# Antibody substitutions against a CPXCG cysteine-rich protein

A histidine set between the proline and second cysteine of a Cys-Pro-X-Cys motif marked the site. It belonged to the target, a CPXCG motif-containing cysteine-rich protein from Alteromonadaceae. Every structure and change in binding described here was computed, not measured.

Target sequence: MNATLEQEYLCPHCSHINAIELDTHREMYREKYTTCDKCGSHLEVVPADGIGEKINLIVSLASSDIALR

Starting antibody Fv: VH: QVQLQQWGAGLLKPSETLSLTCAVYGGSSTNYSESWIRQPPGKGLEWIGEIFSNGYINYNPSLKSRVTMSVDTSKNQFSLKVSSVTAADTAVYFCAREEFGPEYSDVWGKGTTVTVSS VL: QSVLTQPPSASGTPGQRVSISCSGSSSNIGRNEVWWYQQLPGTAPKLLIFANNKRPSGVPDRFSGSKSGTSASLAISGLRSEDEADYYCAAWDKGLSGSVFGTGTKVTVL

Co-folded model of the target and the binder:
């Protein structure tokens, strides 16, 4: 079942609210790479289980090696 | 506390290039952005652009063709150039710095009055 | 030119509550957080509210902000003569890849 939901997260560099579409069935616990809409930082986003039925996004600045991709 | 001091030529003729500089005191060297905003006499605020500590730049699309922002990290200074000025560029120009640390801050310079002669 | 719309003026007597609206769109306030600035006459703007409803250190708690849908509001409770100033909202606009300011509201204390 391919259900994608838009999830919001804060950029760890500039605190801008970004959004990412997730297939929670297939993408849980897998890193996704994106960029902040405002500051252009390369980001690693990892969806994880939150409290209850919520999804928690673990967001960090991507390493320079990965950000080059 | 972050403090900003700004300077530049205040009186220009049409077609000249406006050049302003802002010095940063007491700032963090990471996770920040630096911006310019202007305010024509008796009017509201107009955002000109910003440059982030990672070098990423956003410009106001209506001004982008005439505006260049730059940084000199060795002097803790950032600058604005506006080319081909006209009377419509007459305004007070403010520099500002955001710091995205544990305690968010947003500090503005005192402003530089720029007048473009008729 | 995409701007955020504010009433041109608002007034109250000392001790009253004054509210200032800020109307935007889905590309700015609808997606993004709102900042509020106070500009005293002849001075630079000063941040009052960031992230919709948070106050920086040194800003009194009688200033509060809120956001709903594509609109935001700044409230000044316990109005004082020193609150006479221009007030501007601001937000990031995704379509413009840039910040936009509100049209400004002059607050007068009667």
């Amino acid at each position: 079942m391919n259900a994608t939901l838009e999830q919001e997260y804060l950029c760890p560099h500039c605190s801008h609210i970004n959004a990412i579409e997730l297939d929670t069935h297939r993408e849980m616990y897998r890193e996704k790479y994106t960029t902040c809409d405002k500051c252009g930082s390369h980001l690693e986003v990892v969806p994880a289980d939150g409290i209850g039925e919520k999804i928690n996004l673990i967001v960090s600045l991507a390493s320079s090696d990965i950000a080059l991709r | 506390q972050v403090q900003l001091q700004q300077w530049g030529a205040g009186l220009l003729k049409p077609s000249e290039t406006l050049s302003l500089t802002c010095a940063v005191y007491g700032g963090s060297s990471t996770n920040y952005s630096e911006s310019w905003i202007r305010q024509p006499p008796g009017k509201g605020l107009e955002w000109i652009g910003e440059i982030f500590s990672n070098g990423y730049i956003n410009y106001n699309p209506s001004l982008k063709s005439r505006v260049t922002m730059s940084v000199d990290t060795s002097k803790n200074q950032f600058s604005l150039k506006v080319s081909s000025v006209t009377a419509a560029d007459t305004a007070v120009y403010f520099c500002a710095r955001e710091e995205f640390g544990p305690e968010y801050s947003d500090v503005w310079g005192k402003g530089t009055t720029v007048t473009v002669s008729s | 030119q995409s701007v955020l719309t504010q009433p041109p003026s608002a007034s109250g007597t000392p001790g009253q509550r004054v509210s200032i609206s800020c109307s935007g769109s889905s590309s700015n306030i609808g997606r993004n957080e709102v900042w509020w600035y106070q500009q005293l006459p002849g001075t630079a703007p000063k941040l009052l509210i960031f992230a919709n409803n948070k106050r920086p250190s040194g800003v009194p708690d009688r200033f509060s902000g809120s956001k709903s849908g594509t609109s935001a509001s700044l409230a000044i409770s316990g109005l004082r003569s020193e609150d006479e100033a221009d007030y501007y909202c601001a937000a990031w606009d995704k379509g413009l890849s840039g910040s936009v300011f509100g049209t400004g509201t002059k607050v007068t204390v009667l």

Numbering ran sequentially along each chain. Antibody residues are labelled heavy or light, and all others are the target's.

## Round 1: isoleucine in place of heavy Tyr56

With isoleucine in place of heavy Tyr56, in CDR-H2, the predicted interface was far worse than that of the starting design, the first reference. The tyrosine had rested against Lys38, Cys39 and Gly40, but the variant could not be placed reliably. A branched side chain may have fitted this loop less well than a flat ring. Tyrosine stayed.

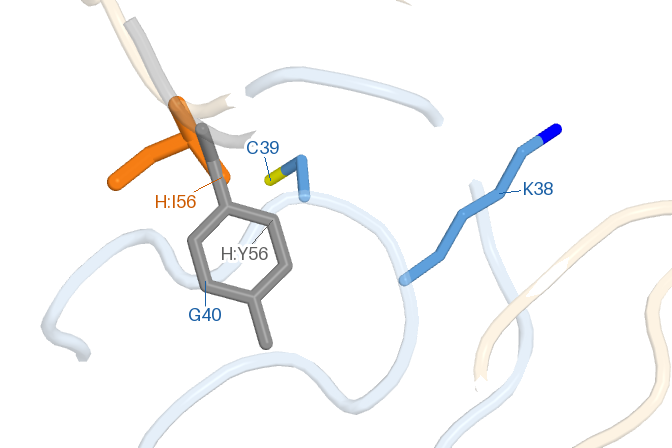
Isoleucine (orange) in place of heavy Tyr56 (gray), with target Lys38, Cys39 and Gly40 in blue. Here and below, any dashes link polar atoms that lie close in one sampled model; a bond that most other predictions lack is treated as absent in the text.

## Round 2: histidine in place of heavy Tyr56

The form with histidine in place of heavy Tyr56 performed better than the reference in the model. Histidine packed against Cys39 and Gly40, though no longer against Lys38. A smaller, polar ring perhaps suited the loop's exposed backbone. This variant became the reference.

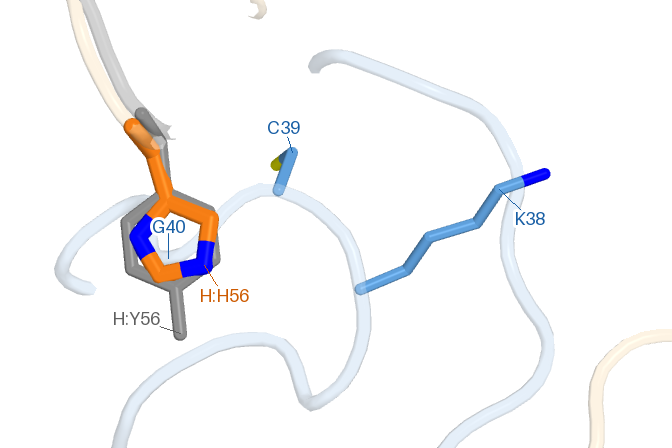
Histidine in place of heavy Tyr56, beside target Lys38, Cys39 and Gly40.

## Round 3: alanine in place of heavy Ser53

The variant with alanine in place of heavy Ser53, in CDR-H2, was expected to bind about as well as the reference. Removing the hydroxyl cost a hydrogen bond to His13 and left no lasting contact, so that bond apparently contributed little. Serine was retained.

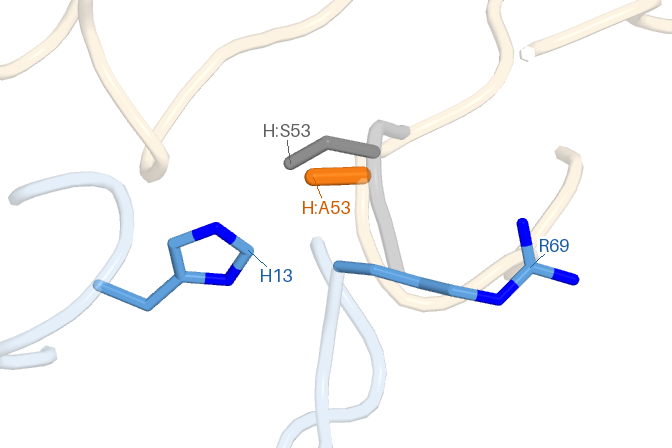
Alanine in place of heavy Ser53, with target His13 and Arg69.

## Round 4: phenylalanine in place of light Glu33

Phenylalanine in place of light Glu33, in CDR-L1, gave a better computed interface than the reference. Glutamate had touched only Ile17, whereas the ring reached Leu10 as well. These two aliphatic residues probably preferred a large nonpolar neighbour to a carboxylate, which is costly to shield from water. The substitution was carried forward.

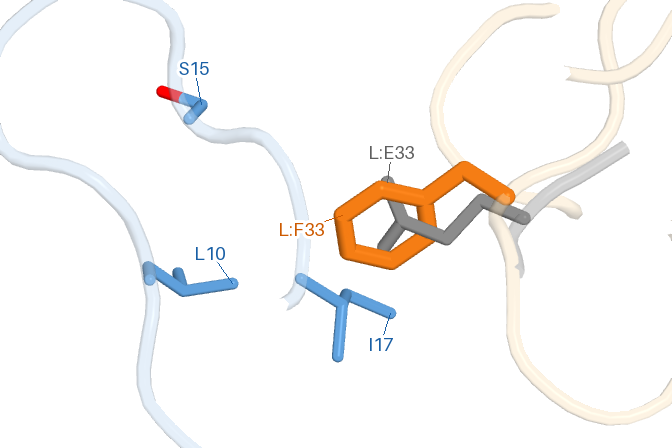
Phenylalanine in place of light Glu33, with target Leu10, Ser15 and Ile17.

## Round 5: asparagine in place of heavy His56, leucine in place of heavy Phe100

With asparagine in place of heavy His56 and leucine in place of heavy Phe100, in CDR-H3, the design was predicted to perform worse than the reference. The histidine had by now acquired a hydrogen bond to the Lys38 backbone. Asparagine bonded to the Cys39 backbone instead, still lying against Cys39 and Gly40, while leucine met Cys14 as phenylalanine had. Losing either ring could have been responsible, and neither substitution was kept.

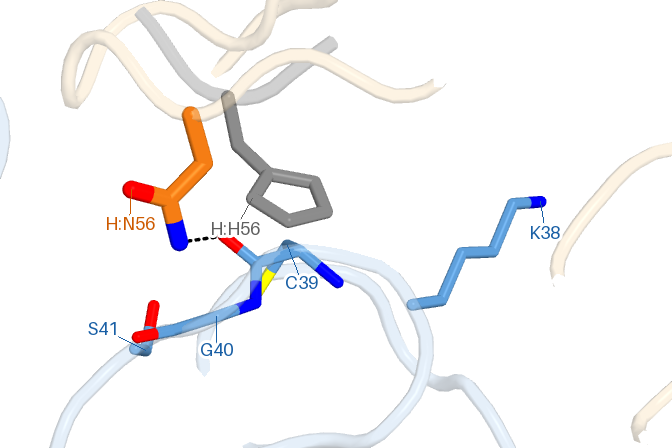
Asparagine in place of heavy His56, with target Lys38, Cys39, Gly40 and Ser41.

## Round 6: leucine in place of light Phe33

The variant with leucine in place of light Phe33 was expected to bind less tightly than the reference. Leucine held on to Ile17 but lost Leu10, suggesting that reach mattered as well as nonpolar character. Phenylalanine stayed.

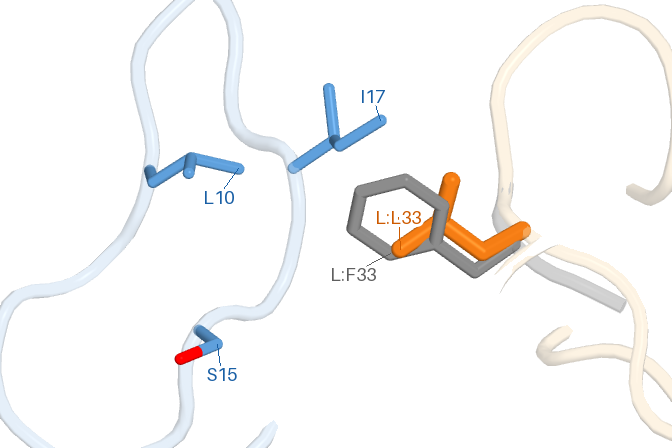
Leucine in place of light Phe33, with target Leu10, Ser15 and Ile17.

## Round 7: tyrosine in place of heavy Phe52, isoleucine in place of light Phe33

Tyrosine in place of heavy Phe52, in CDR-H2, together with isoleucine in place of light Phe33, left the modelled interface far worse than the reference's. Tyrosine preserved the packing against Lys38 and Cys39 and added a hydrogen bond to Lys38. Isoleucine, like leucine, touched Ile17 but missed Leu10. That loss plausibly contributed, and accommodating a hydroxyl may have too, but the effects were not separated. Both were dropped.

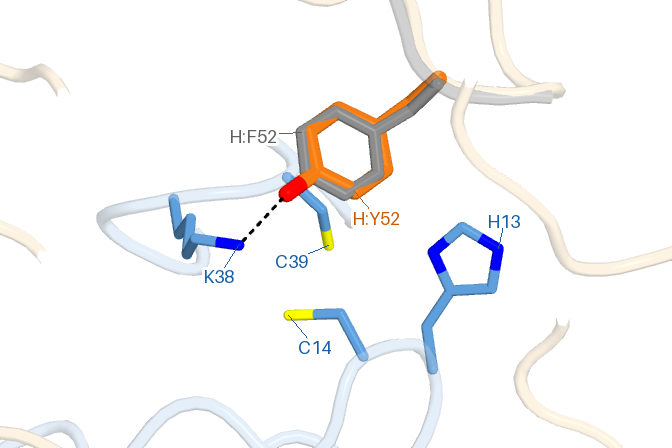
Tyrosine in place of heavy Phe52, with target His13, Cys14, Lys38 and Cys39.

## Round 8: arginine in place of light Trp92

The form with arginine in place of light Trp92, in CDR-L3, performed far worse than the reference in the prediction. The indole had lain against His16 and Lys38, and with arginine no dependable binding geometry emerged. Loss of that broad surface was a likely cause, possibly compounded by a positive charge near Lys38. The reference stood.

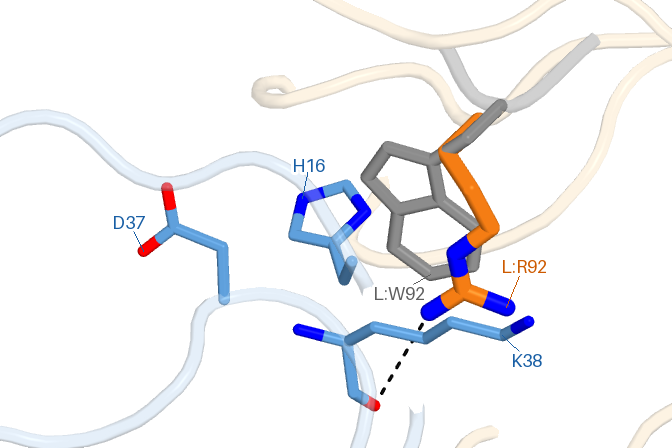
Arginine in place of light Trp92, with target His16, Asp37 and Lys38.

## Round 9: asparagine in place of light Trp92

With asparagine in place of light Trp92, binding was expected to be far weaker than the reference's. The variant's placement was again uncertain. Since a small neutral residue also fared badly, losing the indole against His16 and Lys38 seemed a better explanation than charge alone. Tryptophan remained.

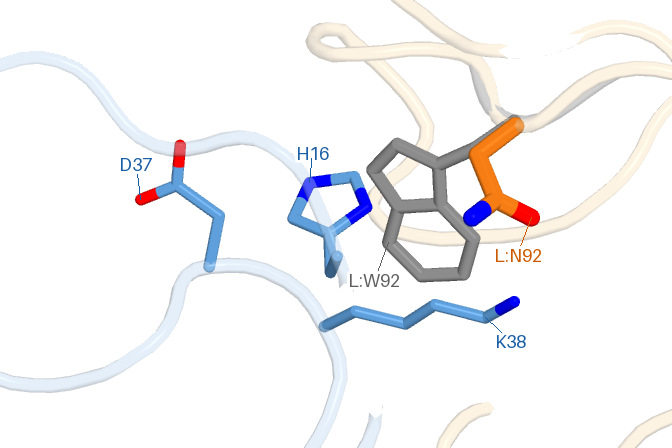
Asparagine in place of light Trp92, laid onto the earlier design's pose beside target His16, Asp37 and Lys38.

## Round 10: arginine in place of heavy Asn31, glutamine in place of light Ala51

Arginine in place of heavy Asn31, in CDR-H1, and glutamine in place of light Ala51, in CDR-L2, gave a better predicted interface than the reference. Asparagine had packed against His13 and hydrogen-bonded to it. Arginine kept the packing and bonded to the backbone of both Pro12 and His13, as suits a long side chain with several donors. Glutamine only grazed Ser15, where alanine had made no consistent contact. Neither could be credited alone, and both entered the reference.

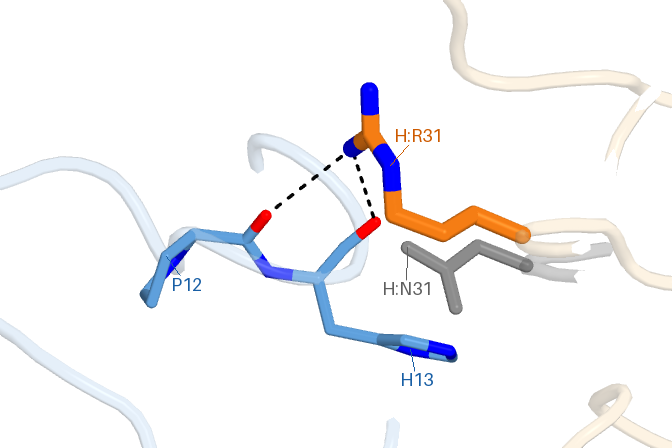
Arginine in place of heavy Asn31, with target Pro12 and His13.

## Round 11: glutamine in place of heavy Phe52

In the model, the form with glutamine in place of heavy Phe52 performed far worse than the reference. Contact with Cys39 survived, but that with Lys38 disappeared. A flexible amide probably could not cover the lysine's hydrocarbon stem as a ring could. Phenylalanine was retained.

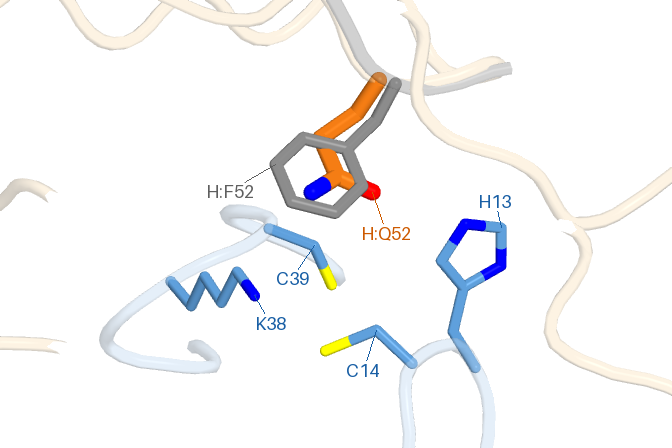
Glutamine in place of heavy Phe52, with target His13, Cys14, Lys38 and Cys39.

## Round 12: phenylalanine in place of heavy Arg31, arginine in place of light Lys94

The variant with phenylalanine in place of heavy Arg31 and arginine in place of light Lys94, in CDR-L3, was expected to bind about as tightly as the reference. Phenylalanine gave up the backbone hydrogen bonds but touched Cys39 as well as His13. The new arginine lost lysine's salt bridge to Asp37 and found no stable partner. Added packing may have offset the polar losses, or those bonds were worth little. Neither was adopted.

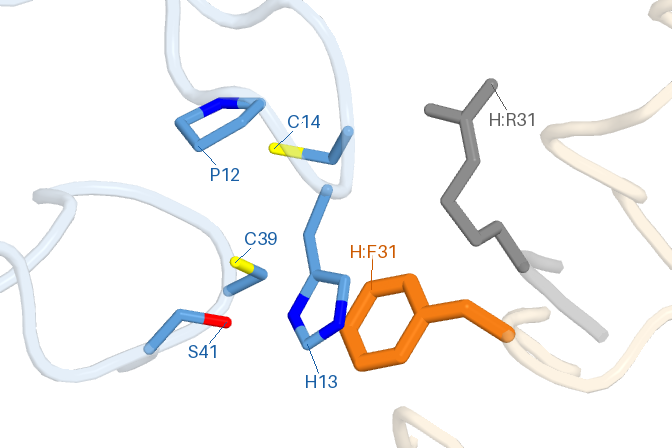
Phenylalanine in place of heavy Arg31, with target Pro12, His13, Cys14, Cys39 and Ser41.

## Round 13: leucine in place of light Phe33

Leucine in place of light Phe33, now tested in the updated reference, again worsened the computed interface. As in round 6, Ile17 stayed in contact and Leu10 did not, supporting the idea that the ring's span mattered. The reference was unchanged.

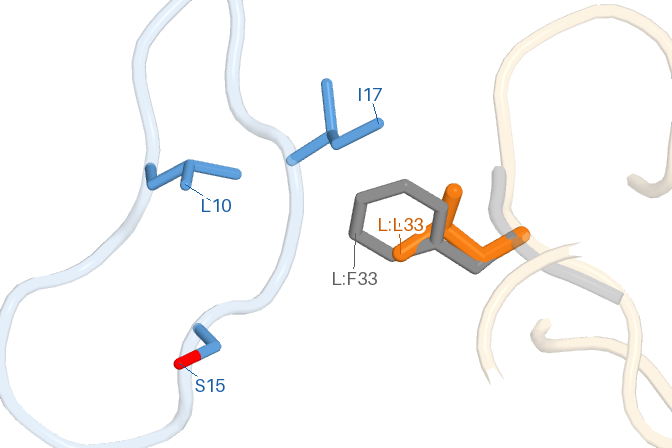
Leucine in place of light Phe33, beside target Leu10, Ser15 and Ile17.

## Round 14: lysine in place of heavy Arg31

The form with lysine in place of heavy Arg31 was predicted to perform on a par with the reference. Lysine kept the Pro12 backbone bond and the packing against His13, losing only the His13 backbone bond. Another long, positively charged donor apparently sufficed. Arginine stayed.

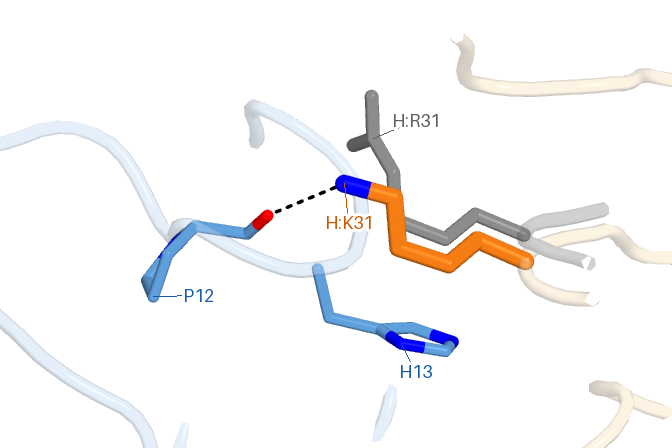
Lysine in place of heavy Arg31, with target Pro12 and His13.

## Round 15: glutamine in place of heavy Ser53, histidine in place of heavy Phe100

With glutamine in place of heavy Ser53 and histidine in place of heavy Phe100, expected binding roughly matched the reference's. Serine by now only brushed His13, whereas glutamine leaned on Arg69. Histidine preserved the packing against Cys14 and added a hydrogen bond to its backbone. Elsewhere, heavy Arg31 gained a hydrogen bond to Ser15 and heavy Asn54 lost one to Ser41. Gains and losses may have cancelled, and the pair was not kept.

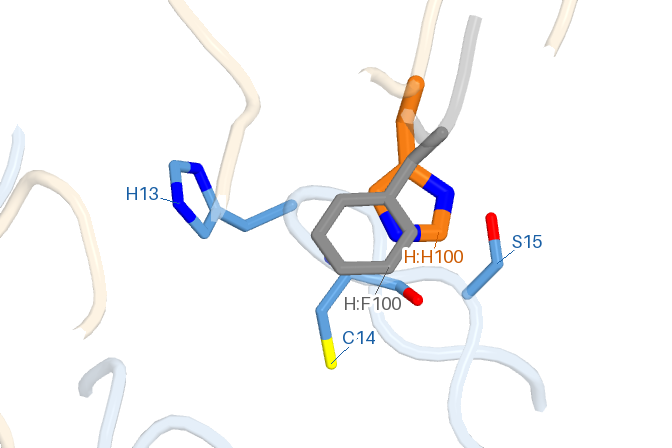
Histidine in place of heavy Phe100, with target His13, Cys14 and Ser15.

## The final design and the target's preferences

The best design was the round 10 reference, carrying heavy Arg31, heavy His56, light Phe33 and light Gln51. It ranked far above the start in predicted binding, with moderate confidence in its modelled interface.

Final sequences: VH: QVQLQQWGAGLLKPSETLSLTCAVYGGSSTRYSESWIRQPPGKGLEWIGEIFSNGHINYNPSLKSRVTMSVDTSKNQFSLKVSSVTAADTAVYFCAREEFGPEYSDVWGKGTTVTVSS VL: QSVLTQPPSASGTPGQRVSISCSGSSSNIGRNFVWWYQQLPGTAPKLLIFQNNKRPSGVPDRFSGSKSGTSASLAISGLRSEDEADYYCAAWDKGLSGSVFGTGTKVTVL

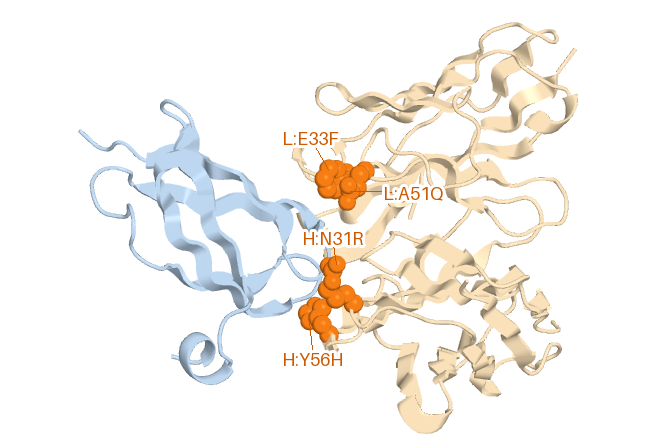
The final complex, with the target pale blue, the antibody pale orange and side chains that differ from the start as orange spheres.

The predictions favored an interface carried by rings: heavy Phe52 against Lys38 and Cys39, light Trp92 against His16 and Lys38, a compact polar ring at heavy 56 over Cys39 and Gly40, and light Phe33 spanning Leu10 and Ile17. Heavy Phe100 covered Cys14, where histidine was tolerated within a pair.

Polar contacts surrounded these rings. Arginine or lysine at heavy 31 reached the Pro12 backbone, although phenylalanine was also tolerated in a pair that lost the bridge from light Lys94 to Asp37. Heavy Asn54 bonded to Cys39 and Ser41, heavy Asn58 bonded to the Lys38 backbone, and light Arg31 paired with Glu6, but these three were never varied. The hydroxyl at heavy 53 appeared dispensable.

The predictions argued most strongly against arginine or asparagine at light 92, glutamine at heavy 52 and isoleucine at heavy 56. At light 33, they disfavored side chains that met Ile17 without also reaching Leu10.